# Reading the interface between a minibinder and MsrA

Let's begin on the surface of the target, peptide methionine sulfoxide reductase MsrA. Our 83-residue helical minibinder started out covering a patch of short helices and loops, where exposed aromatic rings sat beside methionine, proline, valine and several small polar side chains.

The target sequence: MSLSDRSKTALAATAALAFVAAAFWPQTRASAEDMQVVPAPKVDVPANGNTATAVLAGGCFWGVQGVFQHVKGVKDAVSGYSGGSKMTASYPVVSTGTTGHAETVKITYDPSEVSYGKLLQIYFSVVTDPTTLNAQGPDEGTQYRSNIFPTTPEQEKVAKAYIQQLQAAHVFRSPIVTKVTAFKAFYPAEGYHQNYLTLHPEQGYIAANDIPKVEGLKRLFPQEWKQGPVLTATN

The starting binder: MELSKEEKELLKELKKEYYEKMNEKMKEQEEKGNGKFSEFYPLFLKDLDEMFENYFNIDSEEFKELMKDFPPLREAKERMKKR

Every structure and binding effect here was predicted, and none was measured. Each variant was built on, and compared with, the best design so far, which I'll call the baseline.

## D47->L

Binder D47, in helix 2, lay against target P92, Y192 and the like-charged E190, and hydrogen-bonded to Y192. Following D47->L, the binder was predicted to bind far less tightly. No reliable pose emerged. Leucine removed the charge repulsion, but losing a polar group here may have cost more.

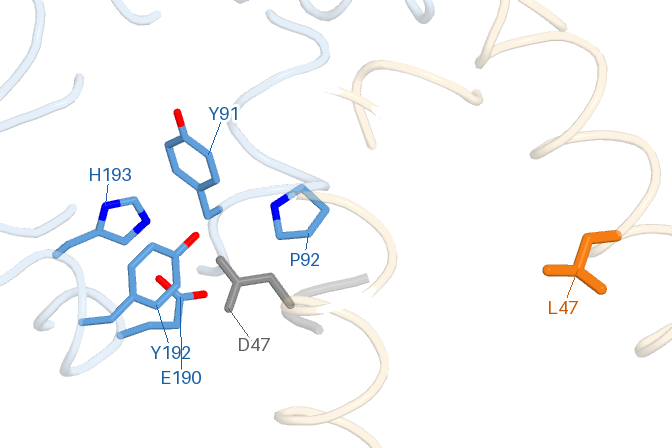
D47->L overlaid on the earlier pose near P92, E190 and Y192, with the old side chain gray, the new one orange and target residues blue. Dashes in these pictures mark polar contacts in a single prediction; a bond that most other predictions lack is treated as absent in the text.

## F40->N and Y55->W

Also in helix 2, F40 rested on target W62 and Y91, while Y55 touched target M87 and V93 and hydrogen-bonded to the M87 backbone. For this pair, the model expected binding to rise sharply, and it became the baseline. N40 hydrogen-bonded to target Y196, W55 kept the backbone bond, and binder K25 gained one to target S95. An amide suits a tyrosine hydroxyl, though neither mutation could be credited alone.

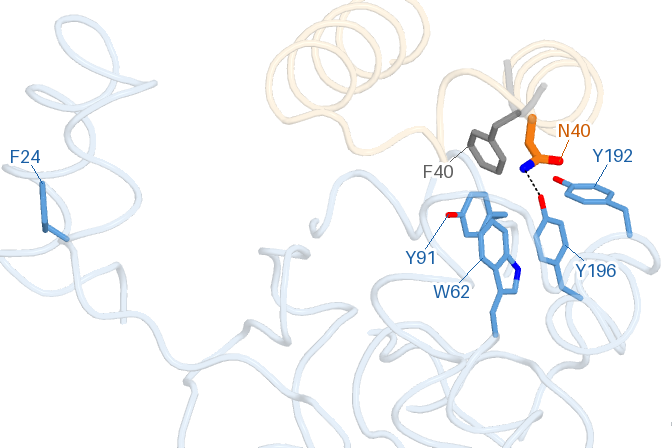
F40->N with target W62, Y91, Y192 and Y196.

## E62->M and F70->M

Binder E62, in helix 3, leaned on target M87, and F70, in the following loop, covered target T88, V93 and T99. The computed verdict was probable impairment. M62 only grazed M87, and M70 lost T99. Flexible methionines may have filled these places less well.

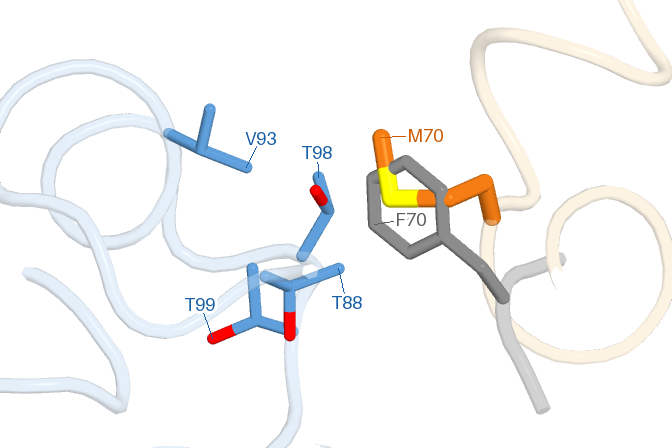
F70->M with target T88, V93 and T99.

## F37->V

F37, in helix 2, just brushed target Y91 and S95. Checked in silico, F37->V looked like a downgrade. The binder shifted, V37 met target V20, and helix 1 lost contacts with target P92, V93 and S95. Perhaps the ring had helped hold the binder's helices in position.

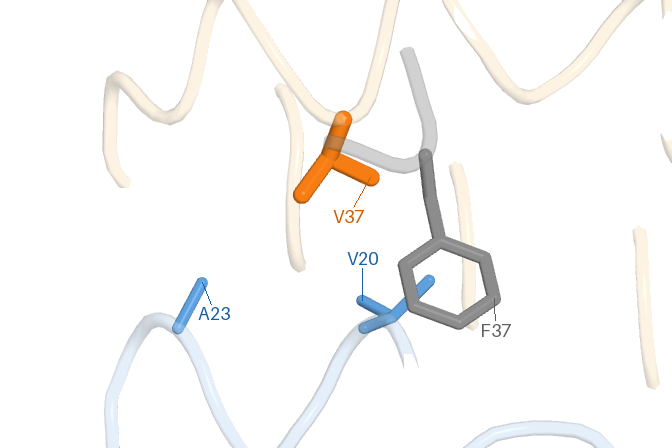
F37->V near target V20 and A23, with the old binder overlaid on the new pose.

## Q29->M and N40->Q

Q29, in helix 1, skimmed target P138 and D139, and N40 bonded to and packed against target Y196. These mutations were a predicted setback for binding. M29 found no lasting partner, Q40 kept the bond without the packing, and binder N34 lost target D139 and Y205. The longer amide may have fitted less snugly.

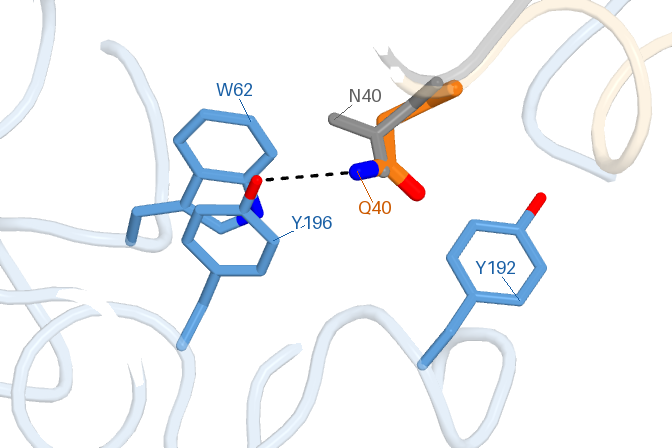
N40->Q with target W62, Y192 and Y196.

## Y18->F, M51->F and W55->Y

Y18, in helix 1, touched target V93 and hydrogen-bonded to T98. M51, in helix 2, also touched V93, and W55 held target M87. With all three changed, the binder was predicted to bind far less tightly. It had no dependable pose to inspect, so crowding by a ring at 51 was only one possible cause.

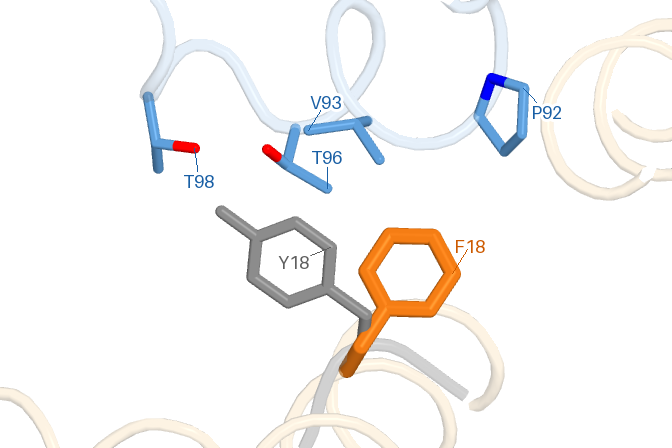
Y18->F overlaid on the earlier pose near target V93, T96 and T98.

## Y18->H and M51->Y

Here Y18 and M51, both resting on target V93, changed again. The model expected binding to fall steeply. H18 scarcely reached target V93 and T96, while Y51 spread over M87, S90 and V93 and bonded to the M87 backbone. Those additions may not have offset weaker packing at 18, or the bulk at 51 may itself have been costly.

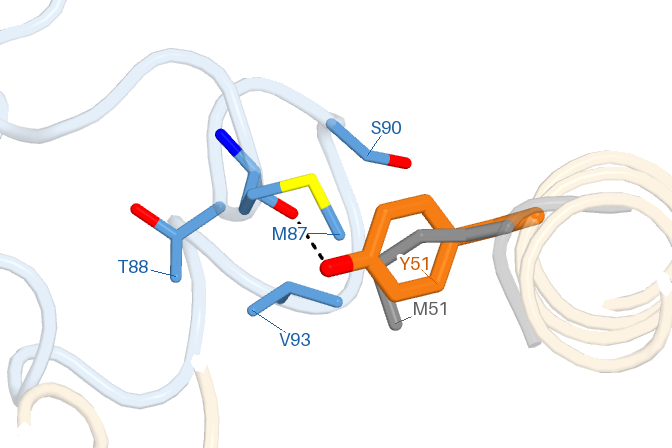
M51->Y with target M87, S90 and V93.

## K36->L

K36, in helix 2, lay along target W62 and Y205, formed a salt bridge with D139 and hydrogen-bonded to Y144. The prediction for K36->L was probable impairment. Leucine packed against target W62, Y196 and Q203 but could make neither polar bond, and binder N34 also lost D139. The site seemed to want both lysine's greasy stem and its charged tip.

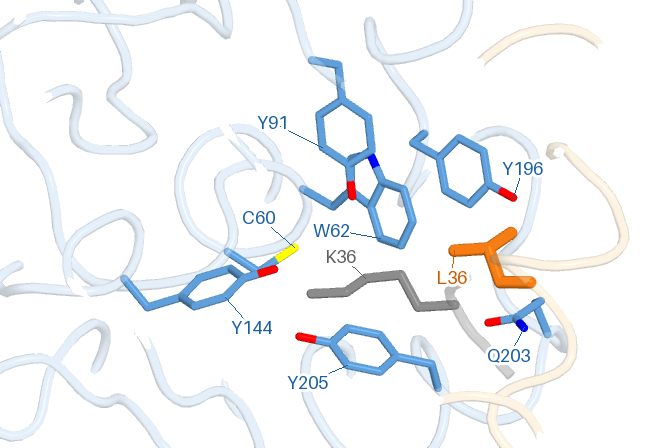
K36->L with target W62, Y144, Y196, Q203 and Y205.

## N34->R, E39->L and M51->Y

Loop residue N34 bonded to target D139 and touched Y205. In helix 2, E39 bonded to target Q203 and M51 touched V93. In silico, this variant looked like a major downgrade. R34 made no stable contact, L39 lost the bond, and Y51 again reached the target's M87 backbone. Binder K36 traded D139 and Y144 for target E103, and N40 lost its bond to Y196, so a disrupted polar network was a plausible cause.

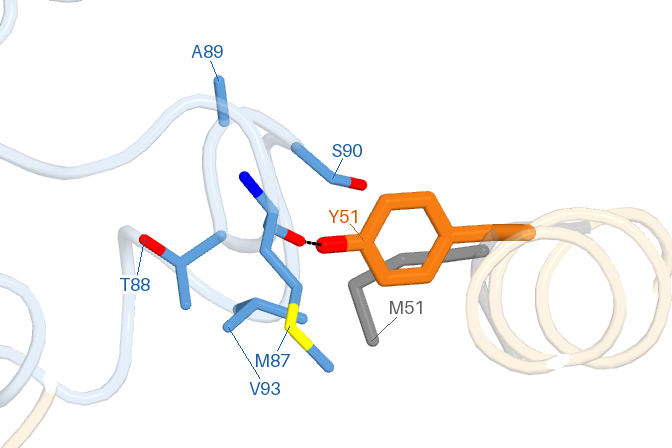
M51->Y with target M87, T88, S90 and V93.

## N34->F

This time N34, beside target D139 and Y205, changed alone. N34->F was a predicted improvement for binding and became the baseline. The ring settled on target G204, Y205 and A208, and the residue's backbone hydrogen-bonded to Q203. Glycine and alanine leave room on a helix face, and covering that shelf apparently outweighed the lost bond to D139.

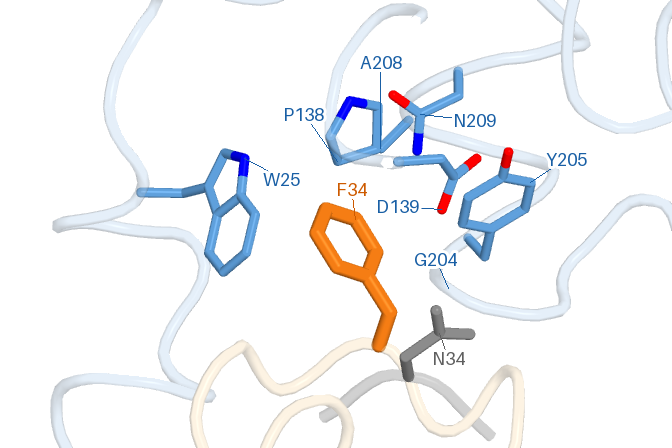
N34->F with target D139, G204, Y205 and A208.

## L43->Q

L43, in helix 2, rested on target Y192. Following L43->Q, the binder was predicted to bind much less tightly. Q43 still touched Y192, but the pose moved, F34 lost target Q203 and Y205, and M22 lost target P92. The damage seemed to lie in how this particular binder reseated itself.

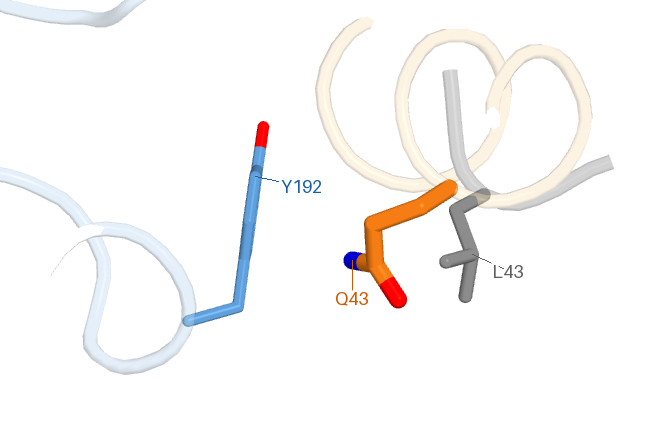
L43->Q beside target Y192, with the old binder overlaid on the new pose.

## E31->K and F44->N

E31, in helix 1, had no regular partner, whereas F44, in helix 2, nestled among target Y91, Y192 and H193. The model expected binding to drop sharply, and gave no trustworthy pose. Taking a ring from that aromatic cluster was the likelier cause, although the charge reversal could have contributed.

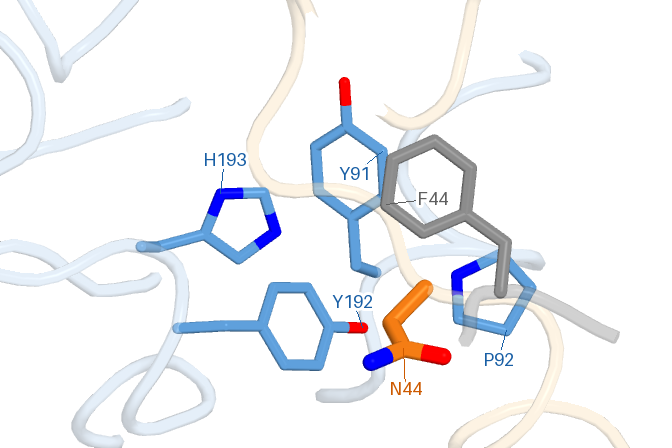
E31->K's companion mutation, F44->N, overlaid on the earlier pose near target Y91, Y192 and H193.

## M22->V, K25->V and W55->I

In helix 1, M22 touched target P92 and K25 bonded to the target's S95 backbone. W55 bonded to the M87 backbone and covered M87 and T88. The computed verdict was probable, severe impairment. The valines stayed on P92 and S95, but I55 hardly reached M87. Both backbone bonds disappeared, since these side chains cannot donate one, and that may explain the loss.

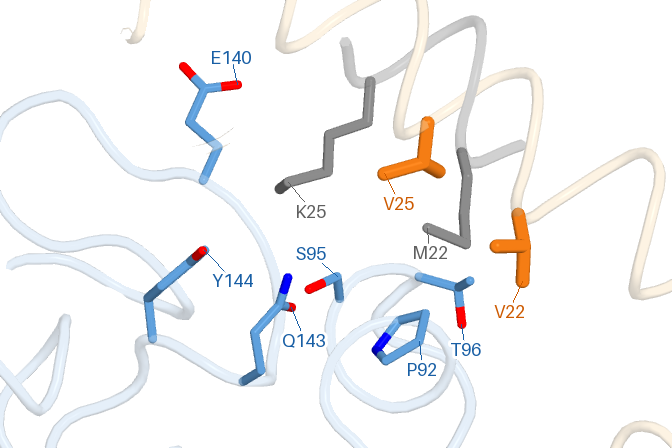
K25->V and M22->V with target P92, S95 and T96.

## Y18->F, M22->N and E39->D

Y18 lay on target V93 and T96 and bonded to T98, M22 touched target P92, and E39 bonded to target Q203. Checked in silico, the trio looked like an upgrade, and it became the baseline. F18 kept only T96, N22 let go, and D39 preserved its bond. The pose shifted, loosening F34 but packing N40 against target Y192 and Y196 and F44 against P92. Better seating of helix 2 might account for the gain.

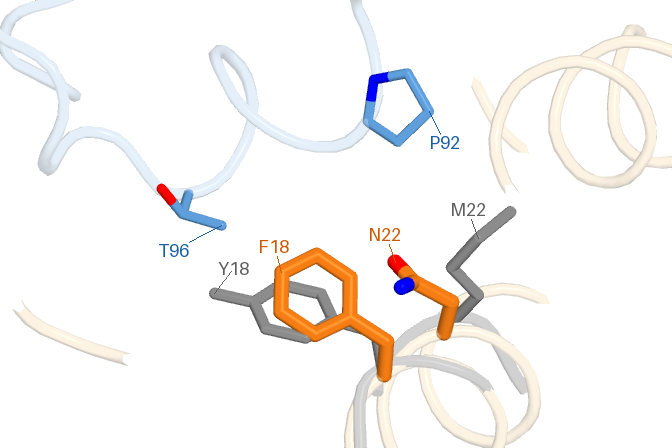
Y18->F and M22->N near target P92 and T96, with the old binder overlaid on the new pose.

## K21->I and M51->V

K21, in helix 1, had no persistent target contact, and M51 touched target V93. The pair was a predicted improvement for binding and was carried forward. I21 stayed off the target and V51 kept V93, while binder F18 regained V93 and K36 reached target C60. A compact residue at 51 may have let the surfaces close up, though its effect was not isolated.

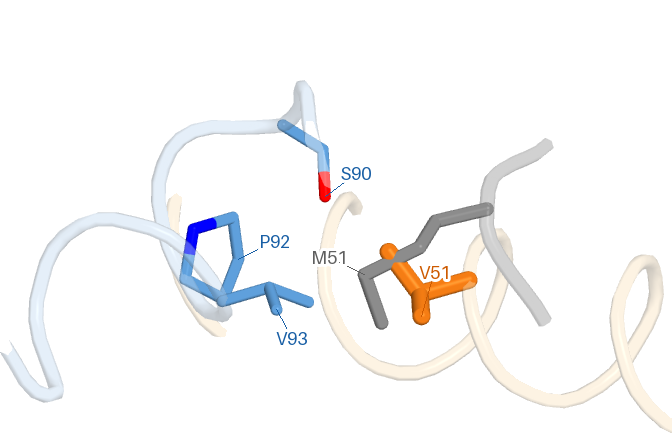
M51->V with target S90, P92 and V93.

## M67->A and F70->L

M67, in helix 3, sat clear of the target, while F70 covered target T88, V93 and T99. Following these mutations, the binder was predicted to bind about as tightly, and the baseline stayed. A67 made no lasting contact and L70 kept only T88. New packing by binder F37, F44 and W55 may have compensated.

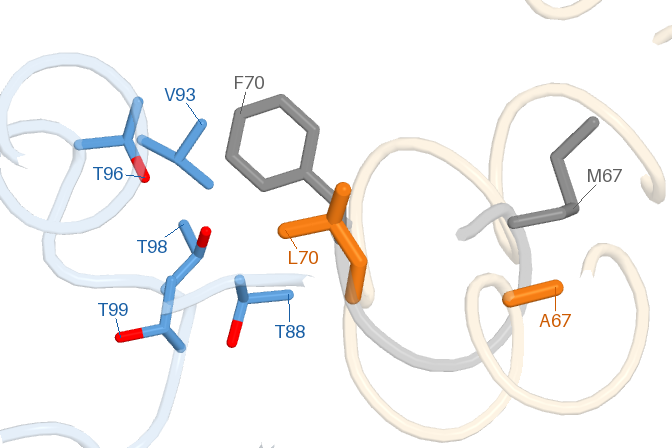
F70->L and M67->A with target T88, V93 and T99.

## Y41->L and F70->L

Y41, in helix 2, had no steady hold on the target, and F70 again started on target T88, V93 and T99. The model expected binding to fall steeply. L70 kept T88 as before, but the pose shifted, pulling N40 off target Y192 and F44 off P92. Since L70 had just been tolerated, suspicion fell on Y41->L, perhaps acting through the binder's own packing.

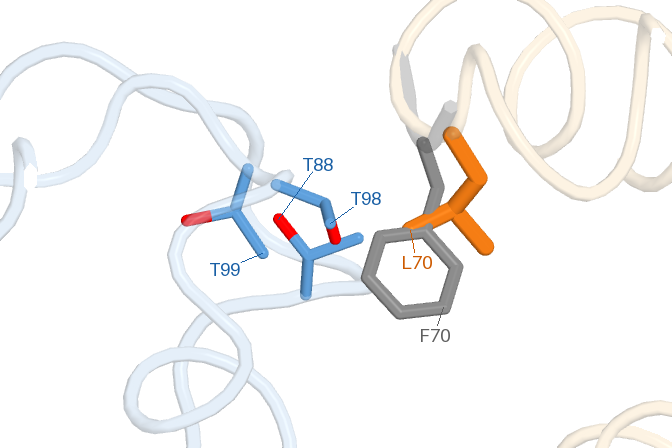
F70->L near target T88, T98 and T99, with the old binder overlaid on the new pose.

## E30->K and L43->Q

E30, in helix 1, had no consistent target partner, and L43 rested on target Y192. The prediction was a probable wash, leaving the baseline in place. K30 stayed free, Q43 kept Y192, and F18 slipped off target V93 as the pose moved. The contacts did not explain why L43->Q was tolerated here after its earlier predicted cost.

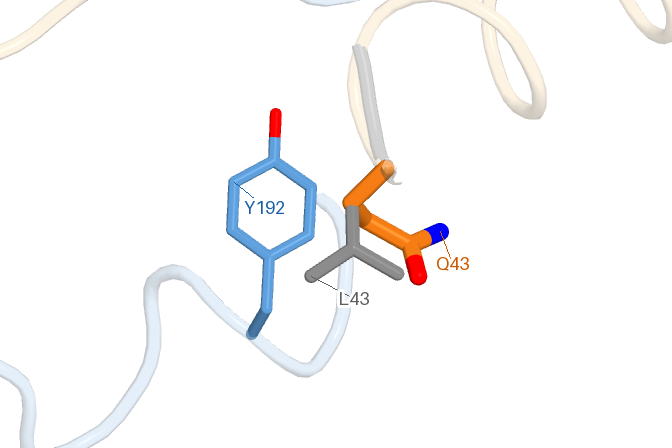
L43->Q next to target Y192, with the old binder overlaid on the new pose.

## What the target asked of a binder

The best design carried Y18->F, K21->I, M22->N, N34->F, E39->D, F40->N, M51->V and Y55->W. It had a confidently modelled interface and was predicted to bind far better than the start.

Its sequence: MELSKEEKELLKELKKEFYEINNEKMKEQEEKGFGKFSDNYPLFLKDLDEVFENWFNIDSEEFKELMKDFPPLREAKERMKKR

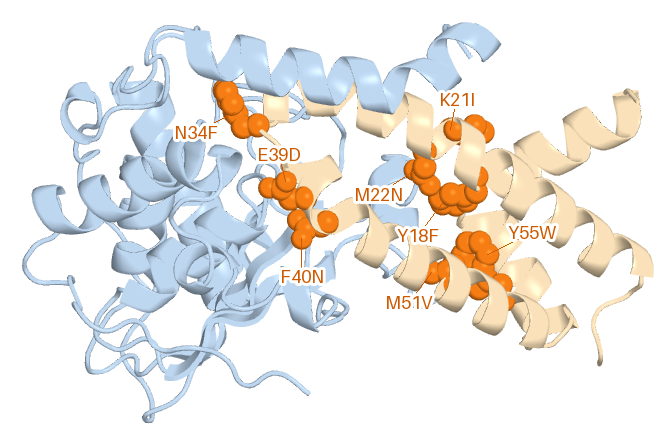
The whole final complex, with the target pale blue, the binder pale orange and side chains that differ from the start as orange spheres.

So what did the predictions favor? Helix 2 and the loop before it carried most of the interface. At one end, they favored a ring at binder position 34 over target Y205 and A208, and lysine at 36 reaching target D139 and Y144. Short polar residues at 39 and 40 supplied bonds to target Q203 and Y196.

In the middle, they favored leucine as the safer choice at 43, phenylalanine at 44 against target Y91 and P92, and aspartate over leucine at 47, despite nearby target E190. Farther along, they favored a modest hydrophobic residue at 51 on target V93, and an aromatic donor at 55 for the target's M87 backbone. Rings at 18 and 70 flanked V93, though the one at 70 was replaceable in one setting.

The predictions argued against replacing bonding side chains with purely aliphatic ones, and every variant with a ring at 51 fared far worse, always alongside other mutations. They also urged caution in shrinking binder F37 or Y41, which had little direct contact with the target but may have kept the rest of the interface in place.